# Fitting an antibody to a YlmC/YmxH sporulation protein

The site on this target, a YlmC/YmxH family sporulation protein from Bacilli, poses a mixed chemical problem. Its strands and loops display isoleucine, valine and leucine alongside charged side chains and exposed backbone. A binder must cover the nonpolar surface without stripping water from polar groups that it cannot partner.

Target sequence: MVTLSELQTKEVIIISDGKRVGHISDLEIDPIRGRITALIVYLREKNGLFGKADELIIYWDQIVTIGIDVILVRDANGQRLLID

Starting antibody Fv: VH: EVQLVQSGAEVKKPGASVKVSCKASGYTFTDYLMHWVRQAPGQGLEWIGGIGPFIGKAYYRRKFQGRVTMTADTSTSTVYMELSSLRSEDTAVYYCARLALTSRTYLFYLDYWGQGTLVTVSS VL: DVQVTQSPSSLSASVGDRVTITCRSSQSLENSDGYSSLSWYLHKPGKAPQLLIYDVSNRASGVPDRFSGSGSGTDFTLTISSLQPEDFATYYCLQSRFEPLTFGQGTKVEIK

Folding the sequences together gives this model.
């Protein structure tokens, strides 16, 4: 059993190259099925432009494990994580 | 105390499959990934792949893709590695090893190892 | 794949000698924070490999302080400051920055 607040304390890491993505900011939920479909990391430009904040969406099939300190993820199904 | 205890030695014929088990104790099983490494006679250590037991998702070195399957049973704290279509060059000692991560730097290493399982493939 | 090359492949030394083993990676192992993902293992025949050093220079629990590690980027060193009879073994470095994880070919240390 894991809570959203617990998930948000964990560092998201791409296991194939050890790159740190950041922390979970939001969830994507399928309201018809009552399922969490993705975890979302907001990547924000500091400069205050009025455009949308950049986001990284981590779909459930990209998650390898949810550990004490980390969420380990991979690319899956031809989708790539874009990390600047 | 962390322990990884593997199943016993196996002798197999070419074309068969082998399933090696690795039972973990002394820590929260679902908090750490389990990797598999082998050593053929006279050779160095070769990484095969790993599995995250919480989600049950595995990933494999490309040369083994299609022949290896890793599974986890959280009720027994046990990881399995099955290697199919065995060849003589698959003769090796197979190790499970726990993947650890340094919390401040998020760097990976293999901190605890099983005792090894000798798999011999001969006709 | 990242290639990791150890040197020497084998050595003979006496008790009390200082022993140095090097590990060279074909690519930098530094992440964006400057930390390198390299570890060292001791392996004796019939036994499981044993972690000695993680994250380049950190000794694992219970490892004597005669073992030390250093380096960065592509070049790494394991040093045994005063070789003991129990240090007869094969030593491996492991790069764990990139998949597939790759070991050096090993260095066999023999006591004269």
């Amino acid at each position: 059993m894991v809570t959203l607040s617990e998930l948000q304390t964990k560092e998201v890491i791409i296991i194939s190259d050890g790159k740190r993505v950041g922390h979970i900011s939001d969830l994507e939920i399928d309201p018809i099925r009552g399922r969490i479909t993705a975890l979302i990391v907001y990547l924000r430009e500091k400069n205050g432009l009025f455009g949308k904040a950049d986001e990284l969406i981590i779909y459930w099939d990209q998650i390898v494990t949810i550990g004490i300190d980390v969420i380990l993820v991979r690319d899956a199904n031809g989708q790539r994580l874009l990390i600047d | 105390e962390v322990q990884l205890v593997q199943s016993g030695a196996e002798v197999k014929k070419p074309g068969a499959s082998v399933k090696v088990s690795c039972k973990a104790s002394g820590y929260t099983f679902t908090d750490y990934l389990m990797h598999w490494v082998r050593q053929a006679p006279g050779q160095g250590l070769e990484w095969i792949g790993g599995i995250g037991p919480f989600i049950g998702k595995a990933y494999y070195r490309r040369k083994f893709q299609g022949r290896v399957t890793m599974t986890a049973d959280t009720s027994t704290s046990t990881v399995y590695m099955e290697l199919s279509s065995l060849r003589s060059e698959d003769t090796a000692v197979y190790y499970c090893a726990r993947l650890a991560l340094t919390s401040r730097t998020y760097l990976f290493y293999l901190d605890y190892w099983g005792q090894g399982t000798l798999v011999t493939v001969s006709s | 794949d990242v290639q990791v090359t150890q040197s020497p492949s084998s050595l003979s030394a006496s008790v009390g000698d200082r022993v140095t083993i090097t590990c060279r990676s074909s690519q930098s192992l530094e992440n964006s924070d400057g930390y390198s993902s390299l570890s060292w293992y001791l392996h004796k025949p019939g036994k499981a490999p044993q972690l000695l050093i993680y994250d380049v220079s950190n000794r694992a629990s219970g490892v004597p302080d005669r073992f030390s590690g250093s380096g960065s980027g592509t070049d790494f060193t394991l040093t045994i400051s005063s070789l003991q009879p129990e240090d007869f073994a094969t030593y491996y470095c492991l790069q764990s920055r990139f998949e597939p994880l790759t070991f050096g070919q090993g260095t066999k240390v023999e006591i004269k």

All structures and binding outcomes here are computed rather than measured. Numbering is sequential along each chain and does not follow an antibody scheme. Binder residues carry the label VH or VL, for the heavy or light variable domain, and unlabelled residues belong to the target. Each trial makes replacements in the working design, the best one so far, and is compared with it.

## Trial 1: VH F54D

VH Phe54, in the CDR-H2 loop, rests against the target's Ile66 and is replaced with aspartate. The predicted interaction loses much of its strength, so the starting design stays.

The variant has no reliable pose to inspect. In this sequence context, trading an aromatic ring for a small charged group probably gives up nonpolar contact without enough in return.

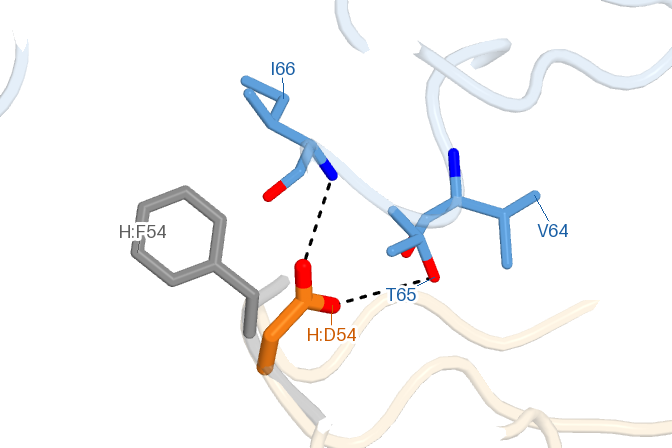
VH F54D, with the old side chain in gray, the new one in orange, and target residues Val64, Thr65 and Ile66 in blue. The close-ups each come from a single predicted structure, whose polar contacts are dashed; the discussion ignores those that don't recur across predictions.

## Trial 2: VH Y59E

VH Tyr59, also in CDR-H2, lies across Ile15, Val64 and Arg74. With glutamate in its place, the variant shows a large loss in predicted affinity and is set aside.

Its placement on the target is uncertain. Glutamate could in principle pair with Arg74, but it probably cannot stand in for a broad ring that also covers nonpolar side chains.

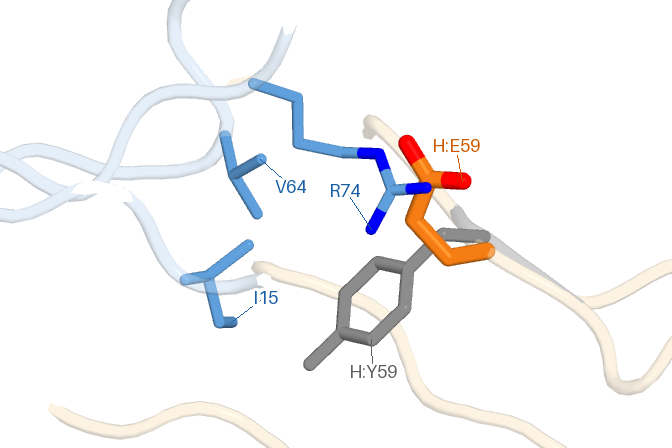
VH Y59E, overlaid on the working design's pose, near target Ile15, Val64 and Arg74.

## Trial 3: VH F54N/I55L/K57N and VL R97Y

VH Phe54 touches Ile66, while VH Ile55 and VH Lys57 touch Val64. VH Lys57 also hydrogen-bonds to the backbone of Asp61, as VL Arg97 does to that of Asp17. Replacing all four is predicted to be strongly unfavorable for binding, and the set is dropped.

No dependable pose emerges. Disturbing packing and backbone hydrogen bonds together may be too much, but no single replacement can be blamed.

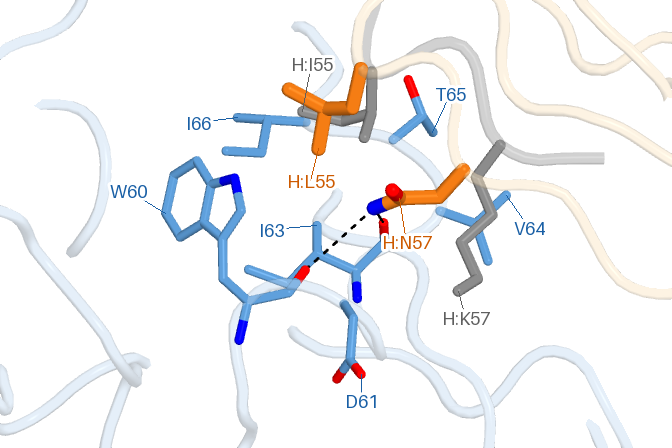
VH I55L/K57N beside target Trp60, Asp61 and Ile63 through Ile66.

## Trial 4: VL S32E

VL Ser32, in CDR-L1, has no lasting contact with the target. When glutamate is modeled there, the complex is stabilized, and VL S32E joins the working design.

VL Glu32 lies against Lys19 and hydrogen-bonds to the backbone of Arg20. The longer side chain seems to reach a partner that serine cannot, and a carboxylate is a good acceptor for a backbone NH. Elsewhere, VH Ile55 loses contact with Val64.

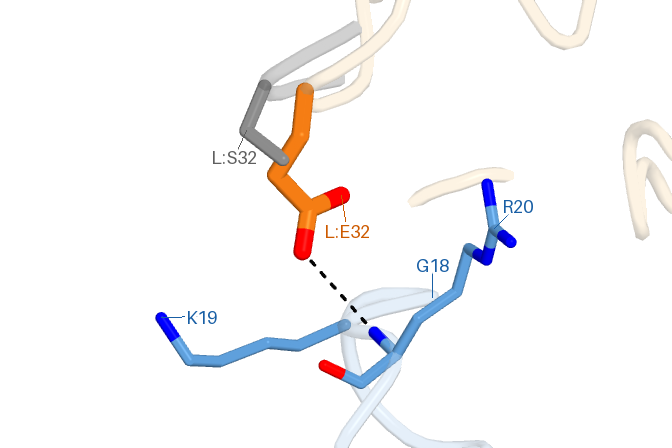
VL S32E beside target Gly18, Lys19 and Arg20.

## Trial 5: VH G52M/K57L/Y106T and VL E99Y

VH Gly52 grazes Val64, VH Lys57 engages Asp61 and Val64, and VH Tyr106 covers Glu11, Ile13 and Arg20. VL Glu99 contacts Ser16 and forms a salt bridge with Arg74. Swapped into the working design, these replacements severely impair predicted binding and are not kept.

The variant cannot be placed with confidence. Crowding near Val64, loss of an aromatic ring and loss of polar partners are all plausible causes.

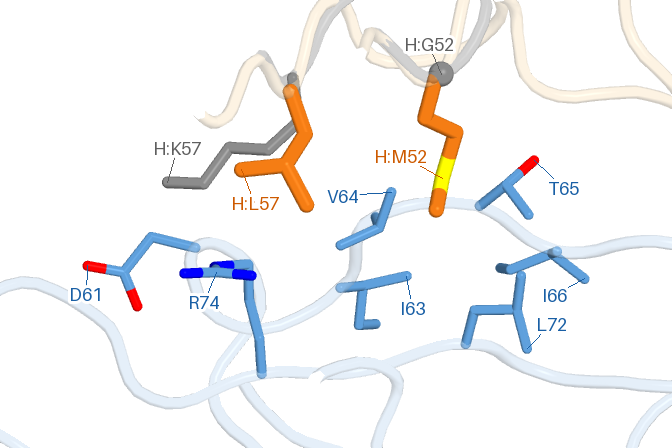
VH G52M/K57L, overlaid on the working design's pose, with target residues including Asp61, Val64 and Leu72.

## Trial 6: VH L33N/Y106H and VL R97Y/E99D

VH Leu33 nestles against Val64, Thr65 and Leu72, and VH Tyr106 against Glu11, Ile13 and Arg20. VL Arg97 bonds to the Asp17 backbone, while VL Glu99 holds Ser16 and Arg74. The variant is predicted to be a far worse binder than the working design, which stands.

Its new contacts cannot be read reliably. Putting a polar amide against the Val64 and Leu72 patch may be costly, though the other replacements could matter as much.

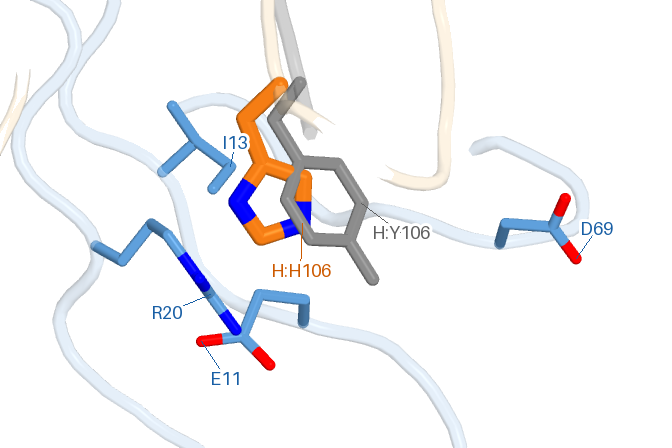
VH Y106H, overlaid on the working design's pose, near target Glu11, Ile13, Arg20 and Asp69.

## Trial 7: VH I55L

VH Ile55, which now sits against Ile63 and Thr65, becomes its isomer leucine. The modeled interaction gains strength, and the replacement is carried forward.

VH Leu55 touches the same residues, while VL Glu32 loses its contact with Lys19, so the contacts do not explain the gain. Moving the side chain's branch away from the backbone may simply ease the fit.

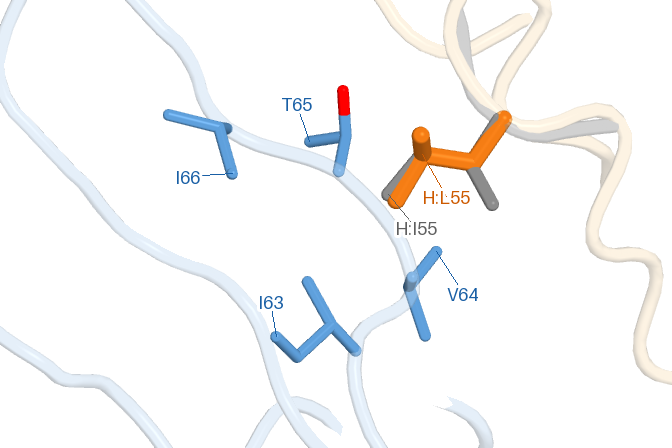
VH I55L beside target Ile63, Val64, Thr65 and Ile66.

## Trial 8: VH Y59H

Histidine replaces VH Tyr59, which spans Ile15, Val64 and Arg74. Predicted affinity falls sharply, and tyrosine stays.

VH His59 reaches only Ile15, and VH Leu33 comes off Val64. VH Lys57 gains hydrogen bonds to the backbones of Trp60 and Ile63, evidently without making up the difference. As with glutamate, the likely shortcoming is a side chain too small and polar to cover this patch.

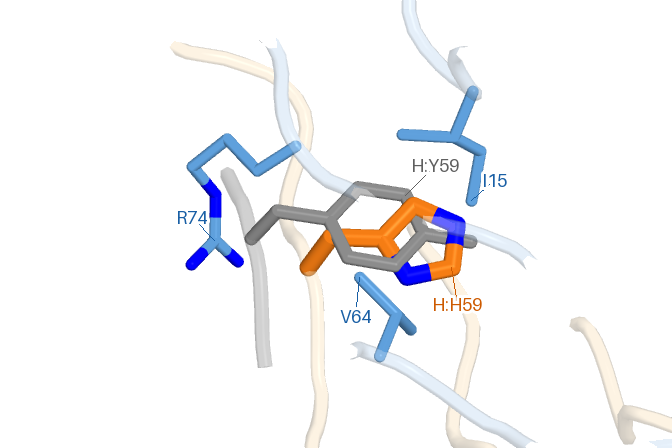
VH Y59H beside target Ile15, Val64 and Arg74.

## Trial 9: VH D31L/F54D/L101V and VL L101Y

VH Asp31 only brushes Ile68, VH Phe54 rests on Ile66, and VH Leu101 rests on Val70. VL Leu101 has no consistent target contact. Together, the four replacements are predicted to be favorable for binding, and all enter the working design.

VH Leu31 lies against Gly67 and Ile68, a sensible setting for a nonpolar side chain. VH Asp54 hydrogen-bonds to Thr65 and to the backbone of Ile66. VH Val101 keeps the Val70 contact, and VL Tyr101 just reaches Ile15. Elsewhere, VH Ser103 gains a hydrogen bond to Asp69, and VH Leu55 leaves Thr65.

The added packing and hydrogen bonds plausibly explain the gain, but the credit cannot be divided. Notice that VH F54D alone is strongly unfavorable in the prediction for trial 1, which suggests that its effect depends on the surrounding residues.

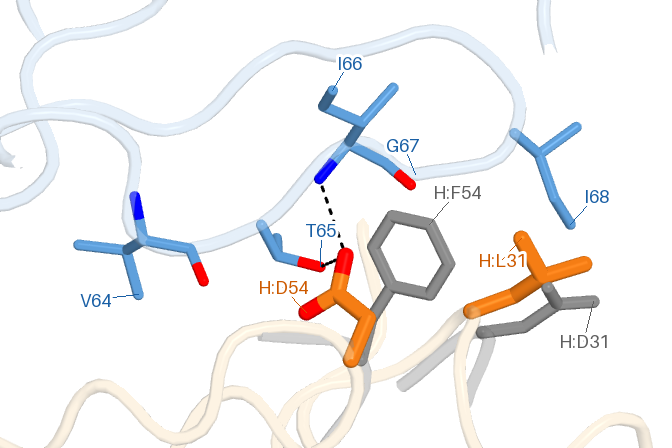
VH D31L/F54D beside target Val64 through Ile68.

## Trial 10: VL E99G

VL Glu99, in CDR-L3, lies against Ser16, shares a backbone hydrogen bond with it and pairs with Arg74. With glycine there, the modeled complex is greatly destabilized, so glutamate is retained.

The backbone bond survives, but the Ser16 packing and the salt bridge disappear. VH Tyr59 also loses Arg74, and VH Lys57 ends up near that like charge. The glutamate side chain probably helps hold Arg74 in place and offset its charge.

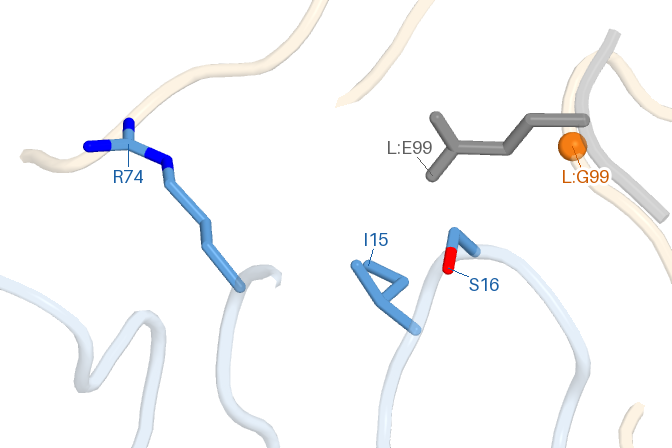
VL E99G beside target Ile15, Ser16 and Arg74.

## Trial 11: VH D54N/Y106M/F108A and VL R97L

VH Asp54 bonds to Thr65 and Ile66, and VL Arg97 to Asp17. In CDR-H3, VH Tyr106 covers Glu11, Ile13, Arg20 and Val70, while VH Phe108 covers Ile15 and Leu72. These replacements are expected to impair binding greatly and are discarded.

VH Asn54 keeps the hydrogen bonds, VH Met106 keeps tyrosine's partners and adds Asp69, and VL Leu97 touches Asp17 while its backbone bonds to Gly18. VH Ala108, however, no longer holds on to the target. The missing phenyl ring is the leading suspect, although this trial does not isolate it.

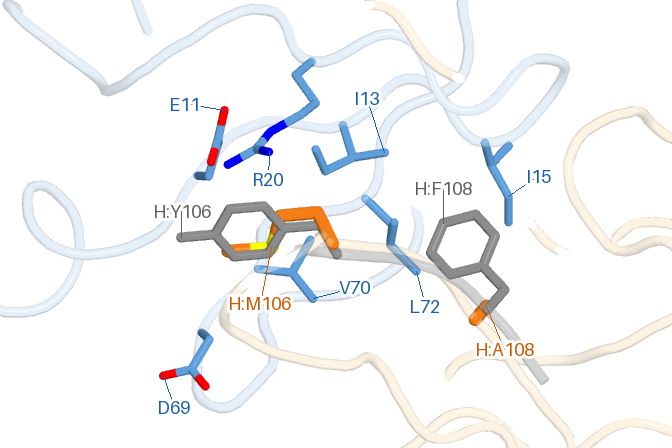
VH Y106M/F108A with target residues including Ile13, Ile15, Arg20, Val70 and Leu72.

## Trial 12: VH G52M

VH Gly52, in glancing contact with Val64, becomes methionine with no other change. The variant is computed to be a far worse binder, and glycine remains.

There is no trustworthy pose to explain why. There may be no room for a long side chain, or CDR-H2 may need a backbone shape that glycine adopts most easily.

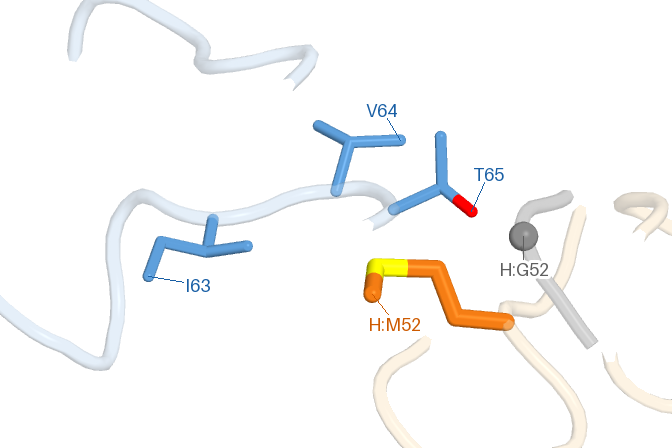
VH G52M beside target Ile63, Val64 and Thr65.

## Trial 13: VH G52E/L55I/Y59Q and VL E32Y

VH Gly52 skims Val64, VH Leu55 touches Ile63, and VH Tyr59 spans Ile15, Val64 and Arg74. VL Glu32 bonds to the Arg20 backbone. With all four replaced, the predicted interaction is much weaker, and the working design is unchanged.

The pose is unresolved. The result fits the single replacements already seen at these positions, so each change could contribute.

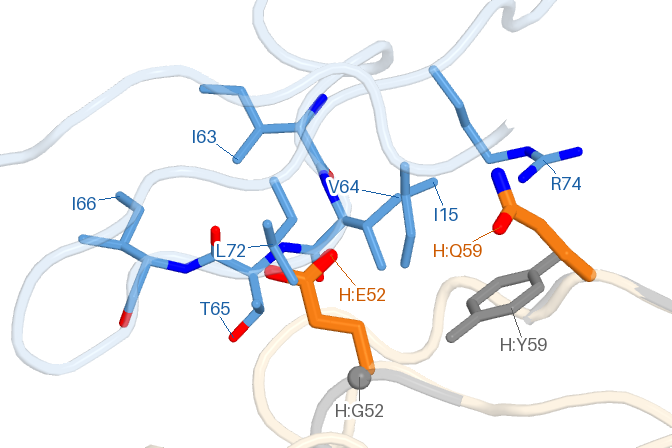
VH G52E/Y59Q, overlaid on the working design's pose, with target residues including Ile15, Val64 and Arg74.

## Trial 14: VH F108K

Lysine replaces VH Phe108, which sits on Ile15 and Leu72. The result is a large loss in predicted affinity, so phenylalanine stays.

VH Lys108 makes only marginal contact with Ile15 and Gly18, while VH Leu31 loses Gly67 and VH Leu33 loses Val64. A flexible, charged side chain is probably a poor cover for this nonpolar patch, which supports the suspicion raised in trial 11.

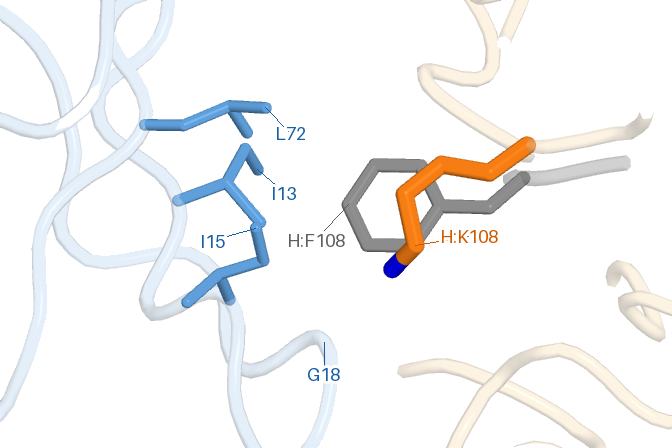
VH F108K beside target Ile13, Ile15, Gly18 and Leu72.

## Trial 15: VL E99D

VL Glu99, the partner of Ser16 and Arg74, is shortened by one methylene to aspartate. This is predicted to be unfavorable for binding, though less so than glycine, and is not adopted.

VL Asp99 keeps the packing and backbone bond with Ser16 but forms no salt bridge, and several contacts shift elsewhere. Negative charge alone seems insufficient without the length to reach Arg74.

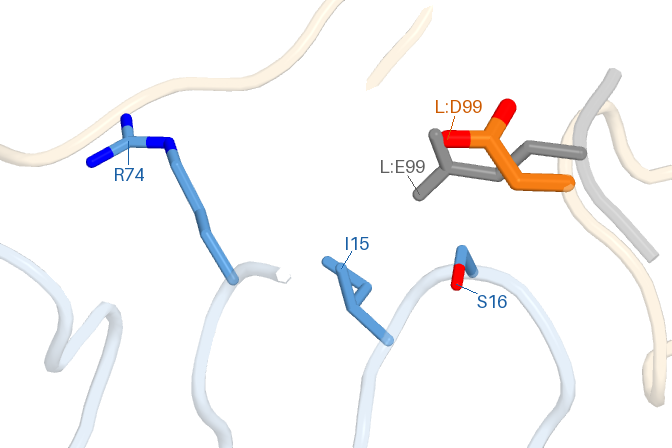
VL E99D beside target Ile15, Ser16 and Arg74.

## Trial 16: VH S103Y

VH Ser103, in CDR-H3, hydrogen-bonds to Asp69. When tyrosine is modeled there, the complex is about as stable as before, and the working design keeps serine.

VH Tyr103 leans against Asp69 without the hydrogen bond, apparently exchanging one interaction for another of similar value.

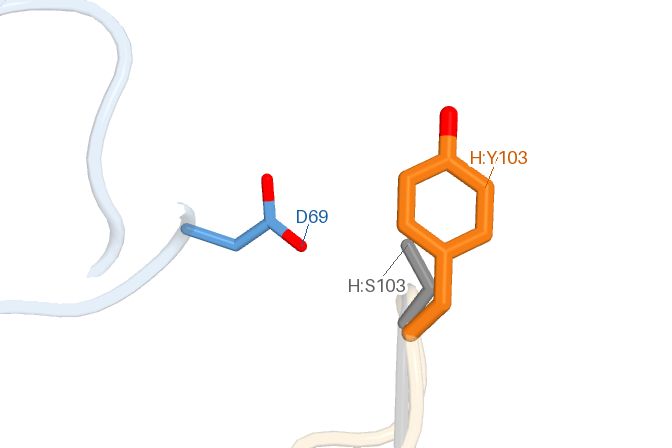
VH S103Y beside target Asp69.

## The final design

The best design overall comes from trial 9 and carries VH D31L/F54D/I55L/L101V and VL S32E/L101Y. It is predicted to bind far better than the start, with a confidently modeled interface.

Final sequence: VH: EVQLVQSGAEVKKPGASVKVSCKASGYTFTLYLMHWVRQAPGQGLEWIGGIGPDLGKAYYRRKFQGRVTMTADTSTSTVYMELSSLRSEDTAVYYCARLAVTSRTYLFYLDYWGQGTLVTVSS VL: DVQVTQSPSSLSASVGDRVTITCRSSQSLENEDGYSSLSWYLHKPGKAPQLLIYDVSNRASGVPDRFSGSGSGTDFTLTISSLQPEDFATYYCLQSRFEPYTFGQGTKVEIK

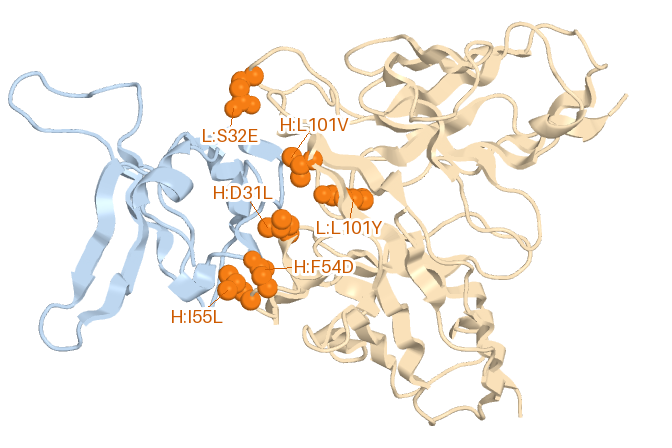
The whole final complex, with the target in pale blue, the binder in pale orange and side chains that differ from the start as orange spheres.

## What this target wants from a binder

The predictions favor large aromatic side chains over the nonpolar surface: VH Tyr59 on Ile15 and Val64, and VH Phe108 on Ile15 and Leu72. Beside Ile63, they prefer leucine to isoleucine at VH position 55. VH Leu33 and VH Tyr106 add broad packing, though neither is tested alone.

Around that surface, they favor acidic side chains long enough to meet their partners: VL Glu99 for Arg74 and VL Glu32 for the Arg20 backbone. VH Leu31, VH Asp54, VH Val101 and VL Tyr101 are supported only as a group, while VH position 103 accepts either serine or tyrosine.

The predictions argue against adding bulk at VH Gly52, putting smaller polar or charged residues in place of VH Tyr59 or VH Phe108, and shortening VL Glu99.